The target was a DUF3263 domain-containing protein from Kocuria: MTTTTEEHPTALAGDAPDVLDEFERAMLDLEGQRFKYAGIKRDAITKLMVEHGYRDHSPDIRFYQILNTLIERPAAWEYAPALMKRLAEKRSL

The starting design was an 88-residue minibinder: EEEEEEEEEEETEEEREKRKKRRRERLQRFMEELLKNVAFKLTPGQLKEIKEALKTFVYSQADGEFEPDDEDDKEFVRRFIREFAASQ

The site combined a helical surface of the target with nearby loops. From the binder's second helix, T56, F57 and Y59 rested on target L67, Y64 and K90, respectively. From its third helix, F76, R79, F80 and E83 gathered around target I61, while F66 and P68, in the intervening loop, lay against target K36 to A38. All structures here were computed, and every effect on binding was inferred from a model's assessment of the interface, with nothing measured. Substitutions always refer to the binder, and each variant was compared with the current lead, initially the starting design.

The predicted effect of F76L was strongly negative. The phenylalanine had lain against target R42, D60, I61 and Y64, and with leucine the model could not place the binder reliably. Leucine is also hydrophobic, so the loss suggested that the ring's breadth mattered.

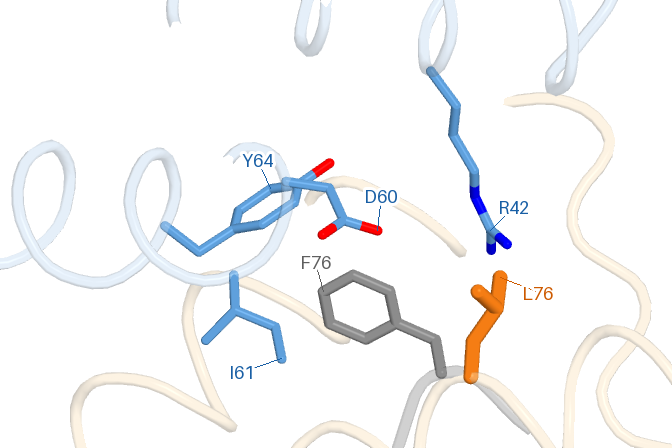
F76L laid onto the earlier pose near target R42, D60, I61 and Y64, with the old side chain gray, the new one orange and target residues blue. Only one of the repeated predictions is pictured each time, with dashes for its possible hydrogen bonds; the description keeps to bonds found in a majority of the models.

F57T was inferior by the score. Binder F57 had packed against target Y64, and no dependable pose emerged without it. A short, partly polar threonine probably could not replace that contact between aromatic side chains.

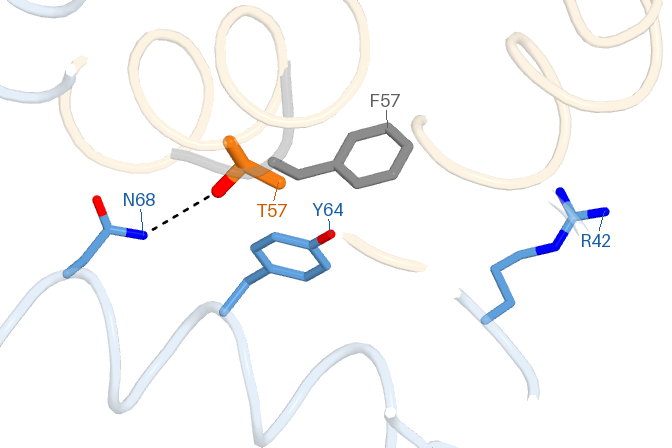
F57T beside target R42, Y64 and N68.

T56E was computed to be highly unfavorable. Threonine had touched target L67, whereas glutamate left the docking uncertain. Burying a charge against a leucine is costly, which may explain the result.

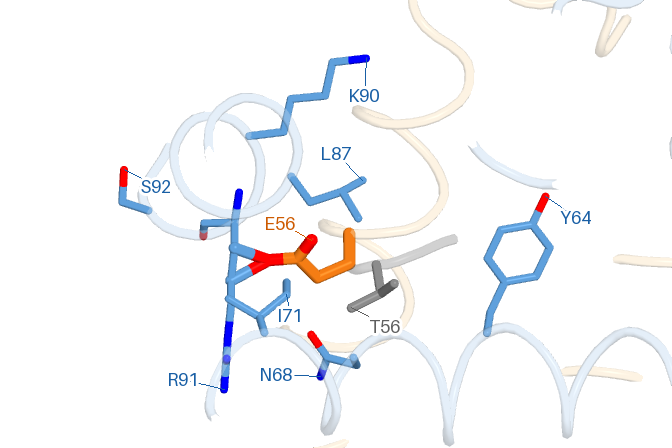
T56E with target Y64, N68, I71, L87, K90 and R91.

A53N left the score essentially unchanged. Alanine, in the second helix, had only grazed target Y64 and N68, while asparagine reached target Q65. Binder D72 gained a salt bridge to target R42 and binder P68 left target A38, with no net benefit.

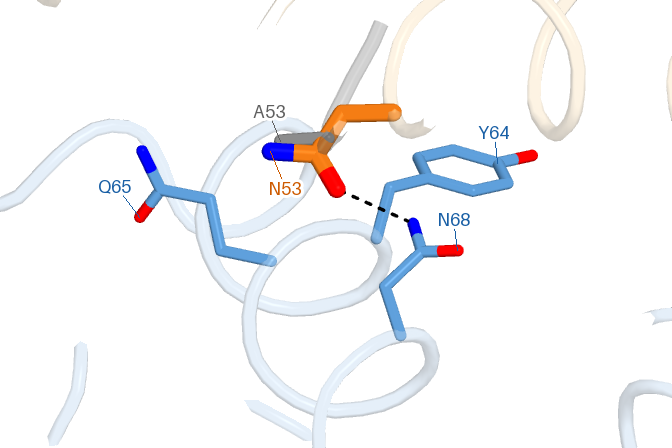
A53N near target Y64, Q65 and N68.

For R79A, the predicted effect was sharply negative. Arginine had formed a salt bridge with target D60 and packed against target I61. Alanine offers neither the charge nor the reach, a likely reason the model no longer settled on a pose.

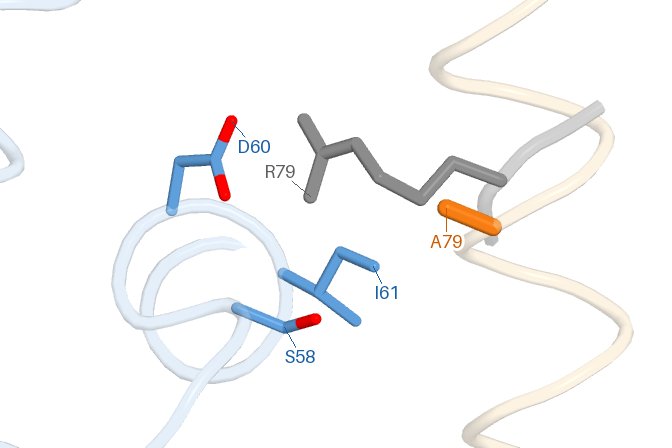
R79A opposite target S58, D60 and I61.

A62I was far inferior by the score. This alanine in the second helix had made no consistent contact with the target, and the variant had no reliable placement, so contacts did not explain the loss. A bulky, branched side chain may have disturbed the end of the helix.

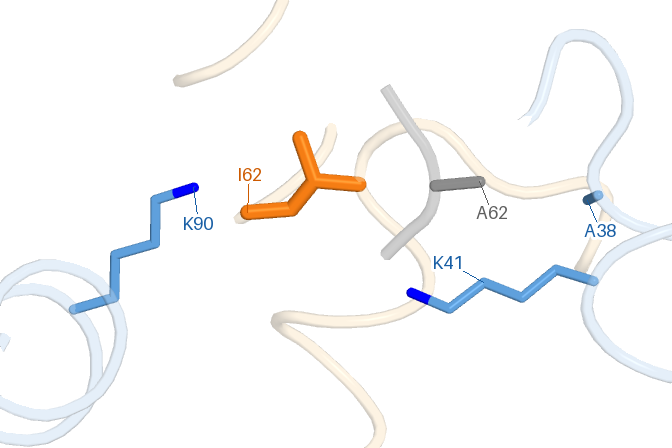
A62I laid onto the earlier pose near target A38, K41 and K90.

F80I was computed to be unfavorable. The ring had covered target I61 and Q65, and with isoleucine the binding arrangement became uncertain. Hydrophobicity alone was apparently insufficient, and shape seemed to count.

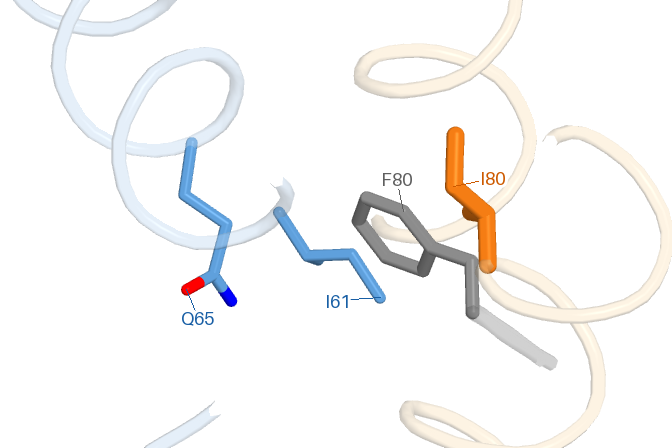
F80I beside target I61 and Q65.

The predicted effect of T56L was positive. Where threonine had touched only target L67, leucine also reached N68, I71, L87 and R91. Binder E52 gained a hydrogen bond to target N68, although the binder's loop lost contact with target Y37 and A38. Together with T56E, this suggested a largely hydrophobic pocket that rewarded nonpolar filling and resisted a negative charge. T56L became the current lead.

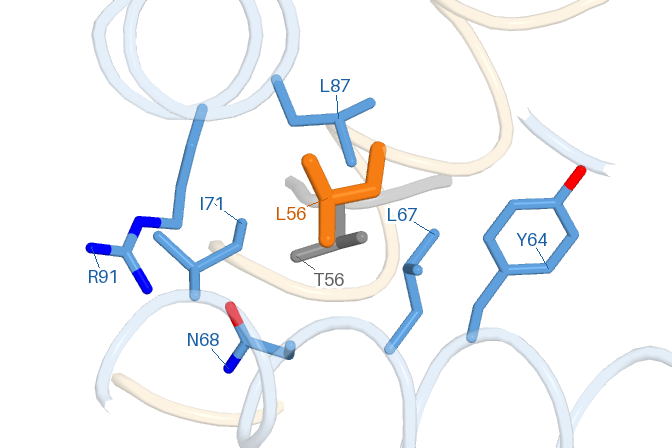
T56L among target Y64, L67, N68, I71, L87 and R91.

S87Q had a neutral predicted effect. Serine, at the end of the third helix, had brushed target Q65, and glutamine added only glancing contact with target H57 and R62. The position seemed too peripheral for the extra length to matter.

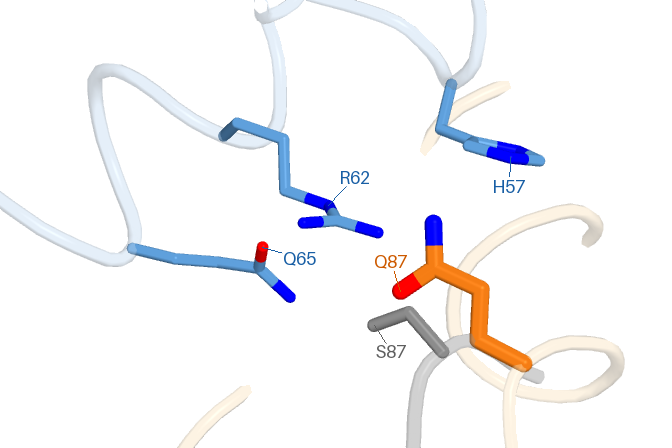
S87Q near target H57, R62 and Q65.

F80W proved inferior by the score. In the current lead, phenylalanine lay on target I61 and Y64; tryptophan kept both and added target D60. However, binder E52 lost its salt bridge to target R91, and the backbone of binder S60 lost a hydrogen bond to target K41. The larger ring may have nudged the helices out of position, so with F80I this pointed to a space best matched by phenylalanine.

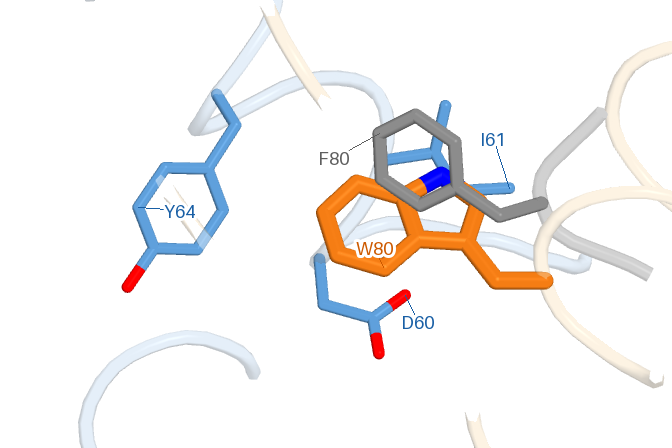
F80W against target D60, I61 and Y64.

A53V was computed to be roughly neutral. Valine packed against target Y64, Q65 and N68, which alanine had merely skimmed, but the pose shifted. Binder Y59 gained contacts with target R86 and L87, while binder E52 and L56 lost interactions with target R91. The gains and losses appeared to cancel.

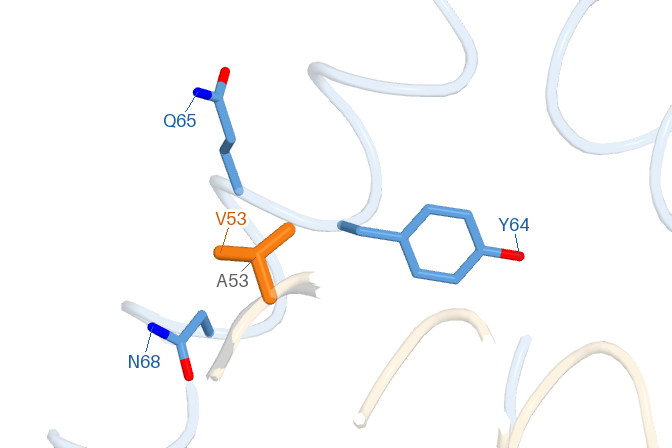
A53V with target Y64, Q65 and N68.

With E52W, the score hardly moved. Glutamate, in the second helix, had hydrogen-bonded to target N68 and formed a salt bridge with target R91; tryptophan retained only the packing on R91. The binder's loop regained target Y37 and A38, perhaps offsetting the polar interactions lost.

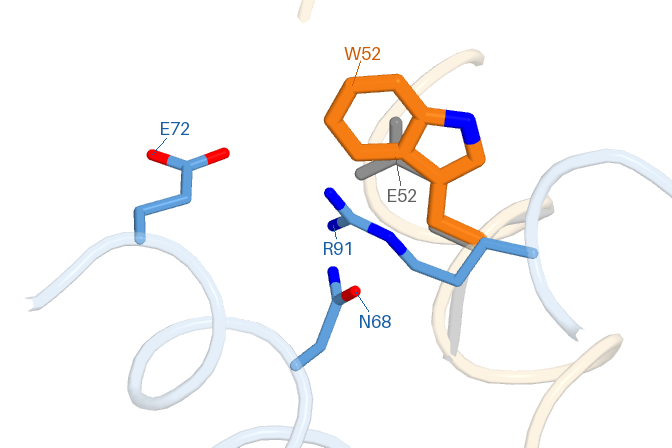
E52W near target N68, E72 and R91.

A53S also had no appreciable predicted effect. Serine turned alanine's faint contact with target Y64 into packing but added no hydrogen bond to the target. As with asparagine and valine, a modest side chain was tolerated without reward.

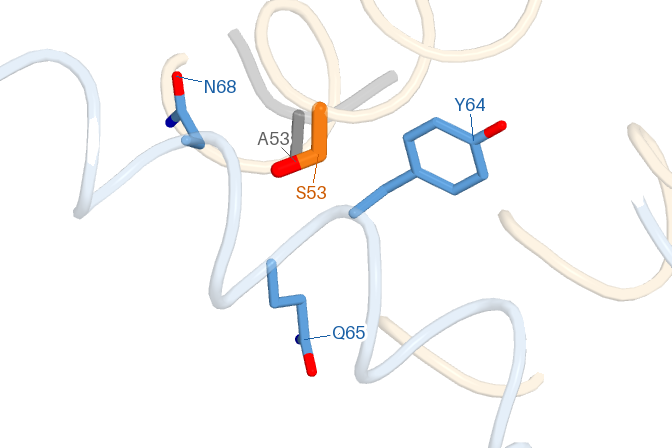
A53S alongside target Y64, Q65 and N68.

F66V was superior by the score. In the current lead, this loop phenylalanine had no consistent contact with the target, whereas valine packed on target Y37. Binder S60 gained hydrogen bonds to target K41 and Y64, though its backbone bond to K41 and two other hydrogen bonds disappeared. The compact, branched valine may have let the two loops meet more easily. The current lead became T56L/F66V.

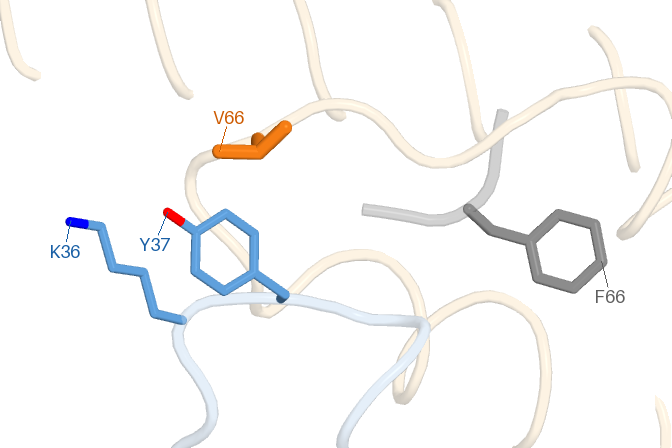
F66V beside target K36 and Y37, with the old binder laid onto the new pose.

The predicted effect of A53Y was negative. Tyrosine packed on target Q65 and N68, where alanine had made only slight contact, but the salt bridge between binder E52 and target R91 was lost. A53V had lost that bridge without penalty, so the ring's bulk was a more plausible cause.

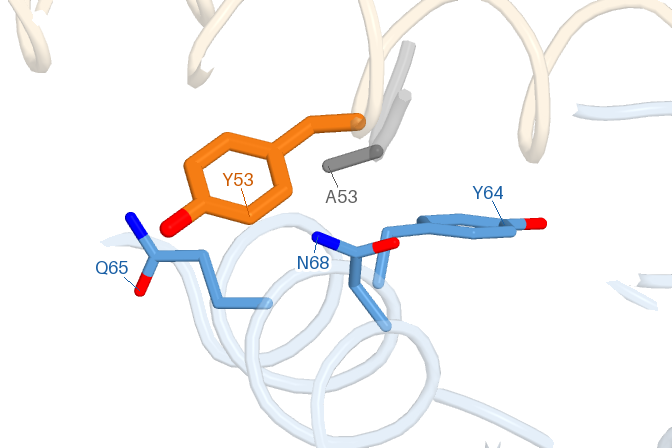
A53Y facing target Y64, Q65 and N68.

G64L was computed to be strongly favorable. The loop glycine had scarcely reached target F35 and K36, whereas leucine packed against F35, A38 and K41. Next to it, binder E65 gained a backbone-to-backbone hydrogen bond with target F35. Leucine probably supplied missing nonpolar surface and steadied the loop, outweighing a few contacts lost nearby. The current lead became T56L/G64L/F66V.

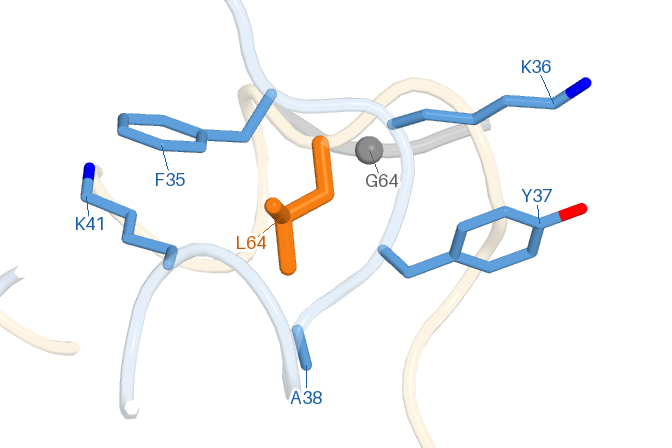
G64L against target F35, K36, Y37, A38 and K41.

S60A was about equal to the current lead by the score. Serine, in the second helix, had hydrogen-bonded to target K41 and Y64, and alanine kept only the packing on Y64. Binder D63 gained a salt bridge to target K90, so the serine's bonds seemed dispensable or compensated. The substitution was not carried forward.

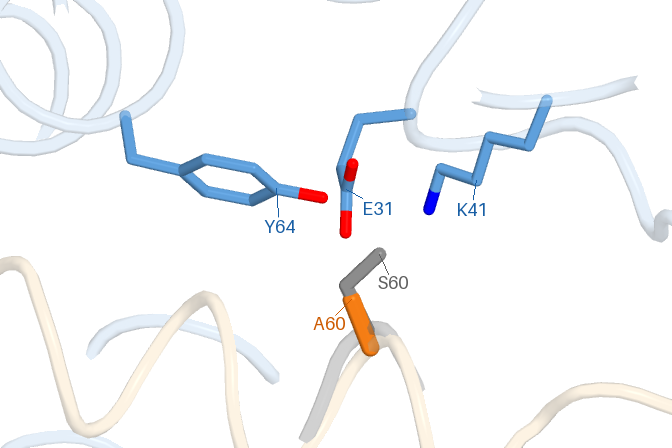
S60A near target E31, K41 and Y64.

The best design was therefore T56L/G64L/F66V, with a confidently predicted interface and a score far superior to that of the starting design: EEEEEEEEEEETEEEREKRKKRRRERLQRFMEELLKNVAFKLTPGQLKEIKEALKLFVYSQADLEVEPDDEDDKEFVRRFIREFAASQ

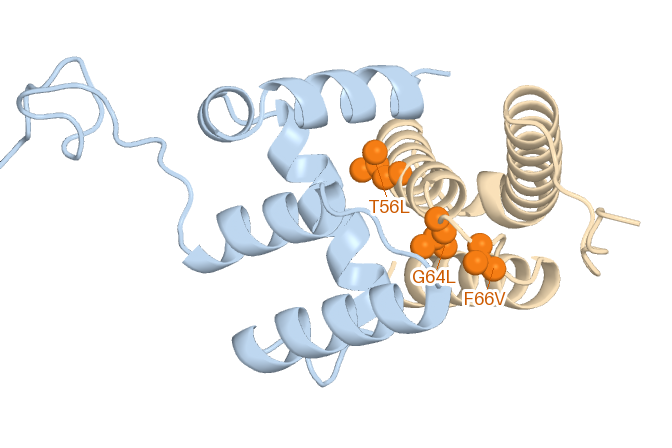
The final complex, with the target pale blue, the binder pale orange and the side chains that differ from the start as orange spheres.

Overall, the predictions favored a binder that engaged three parts of this target. Around target I61 and Y64, they favored phenylalanines at binder positions 57, 76 and 80, with binder R79 pairing with target D60. In the pocket lined by target L67, I71 and L87, they favored leucine at position 56. Along the target loop, they favored leucine at 64 against target F35, A38 and K41, and valine at 66 against target K36 and Y37. That stretch was also held by backbone hydrogen bonds from binder E65 and V66 to target F35 and K36.

Binder positions 52, 60 and 87 tolerated the substitutions tried, and 53 accepted small or medium side chains. The predictions argued against shrinking the three phenylalanines, enlarging F80, removing the arginine at 79, placing a negative charge at 56, or adding an aromatic ring at 53 or isoleucine at 62. Extra contact alone was no guarantee of a computed gain, which came where a suitably sized aliphatic side chain met nonpolar target surface that had been poorly covered.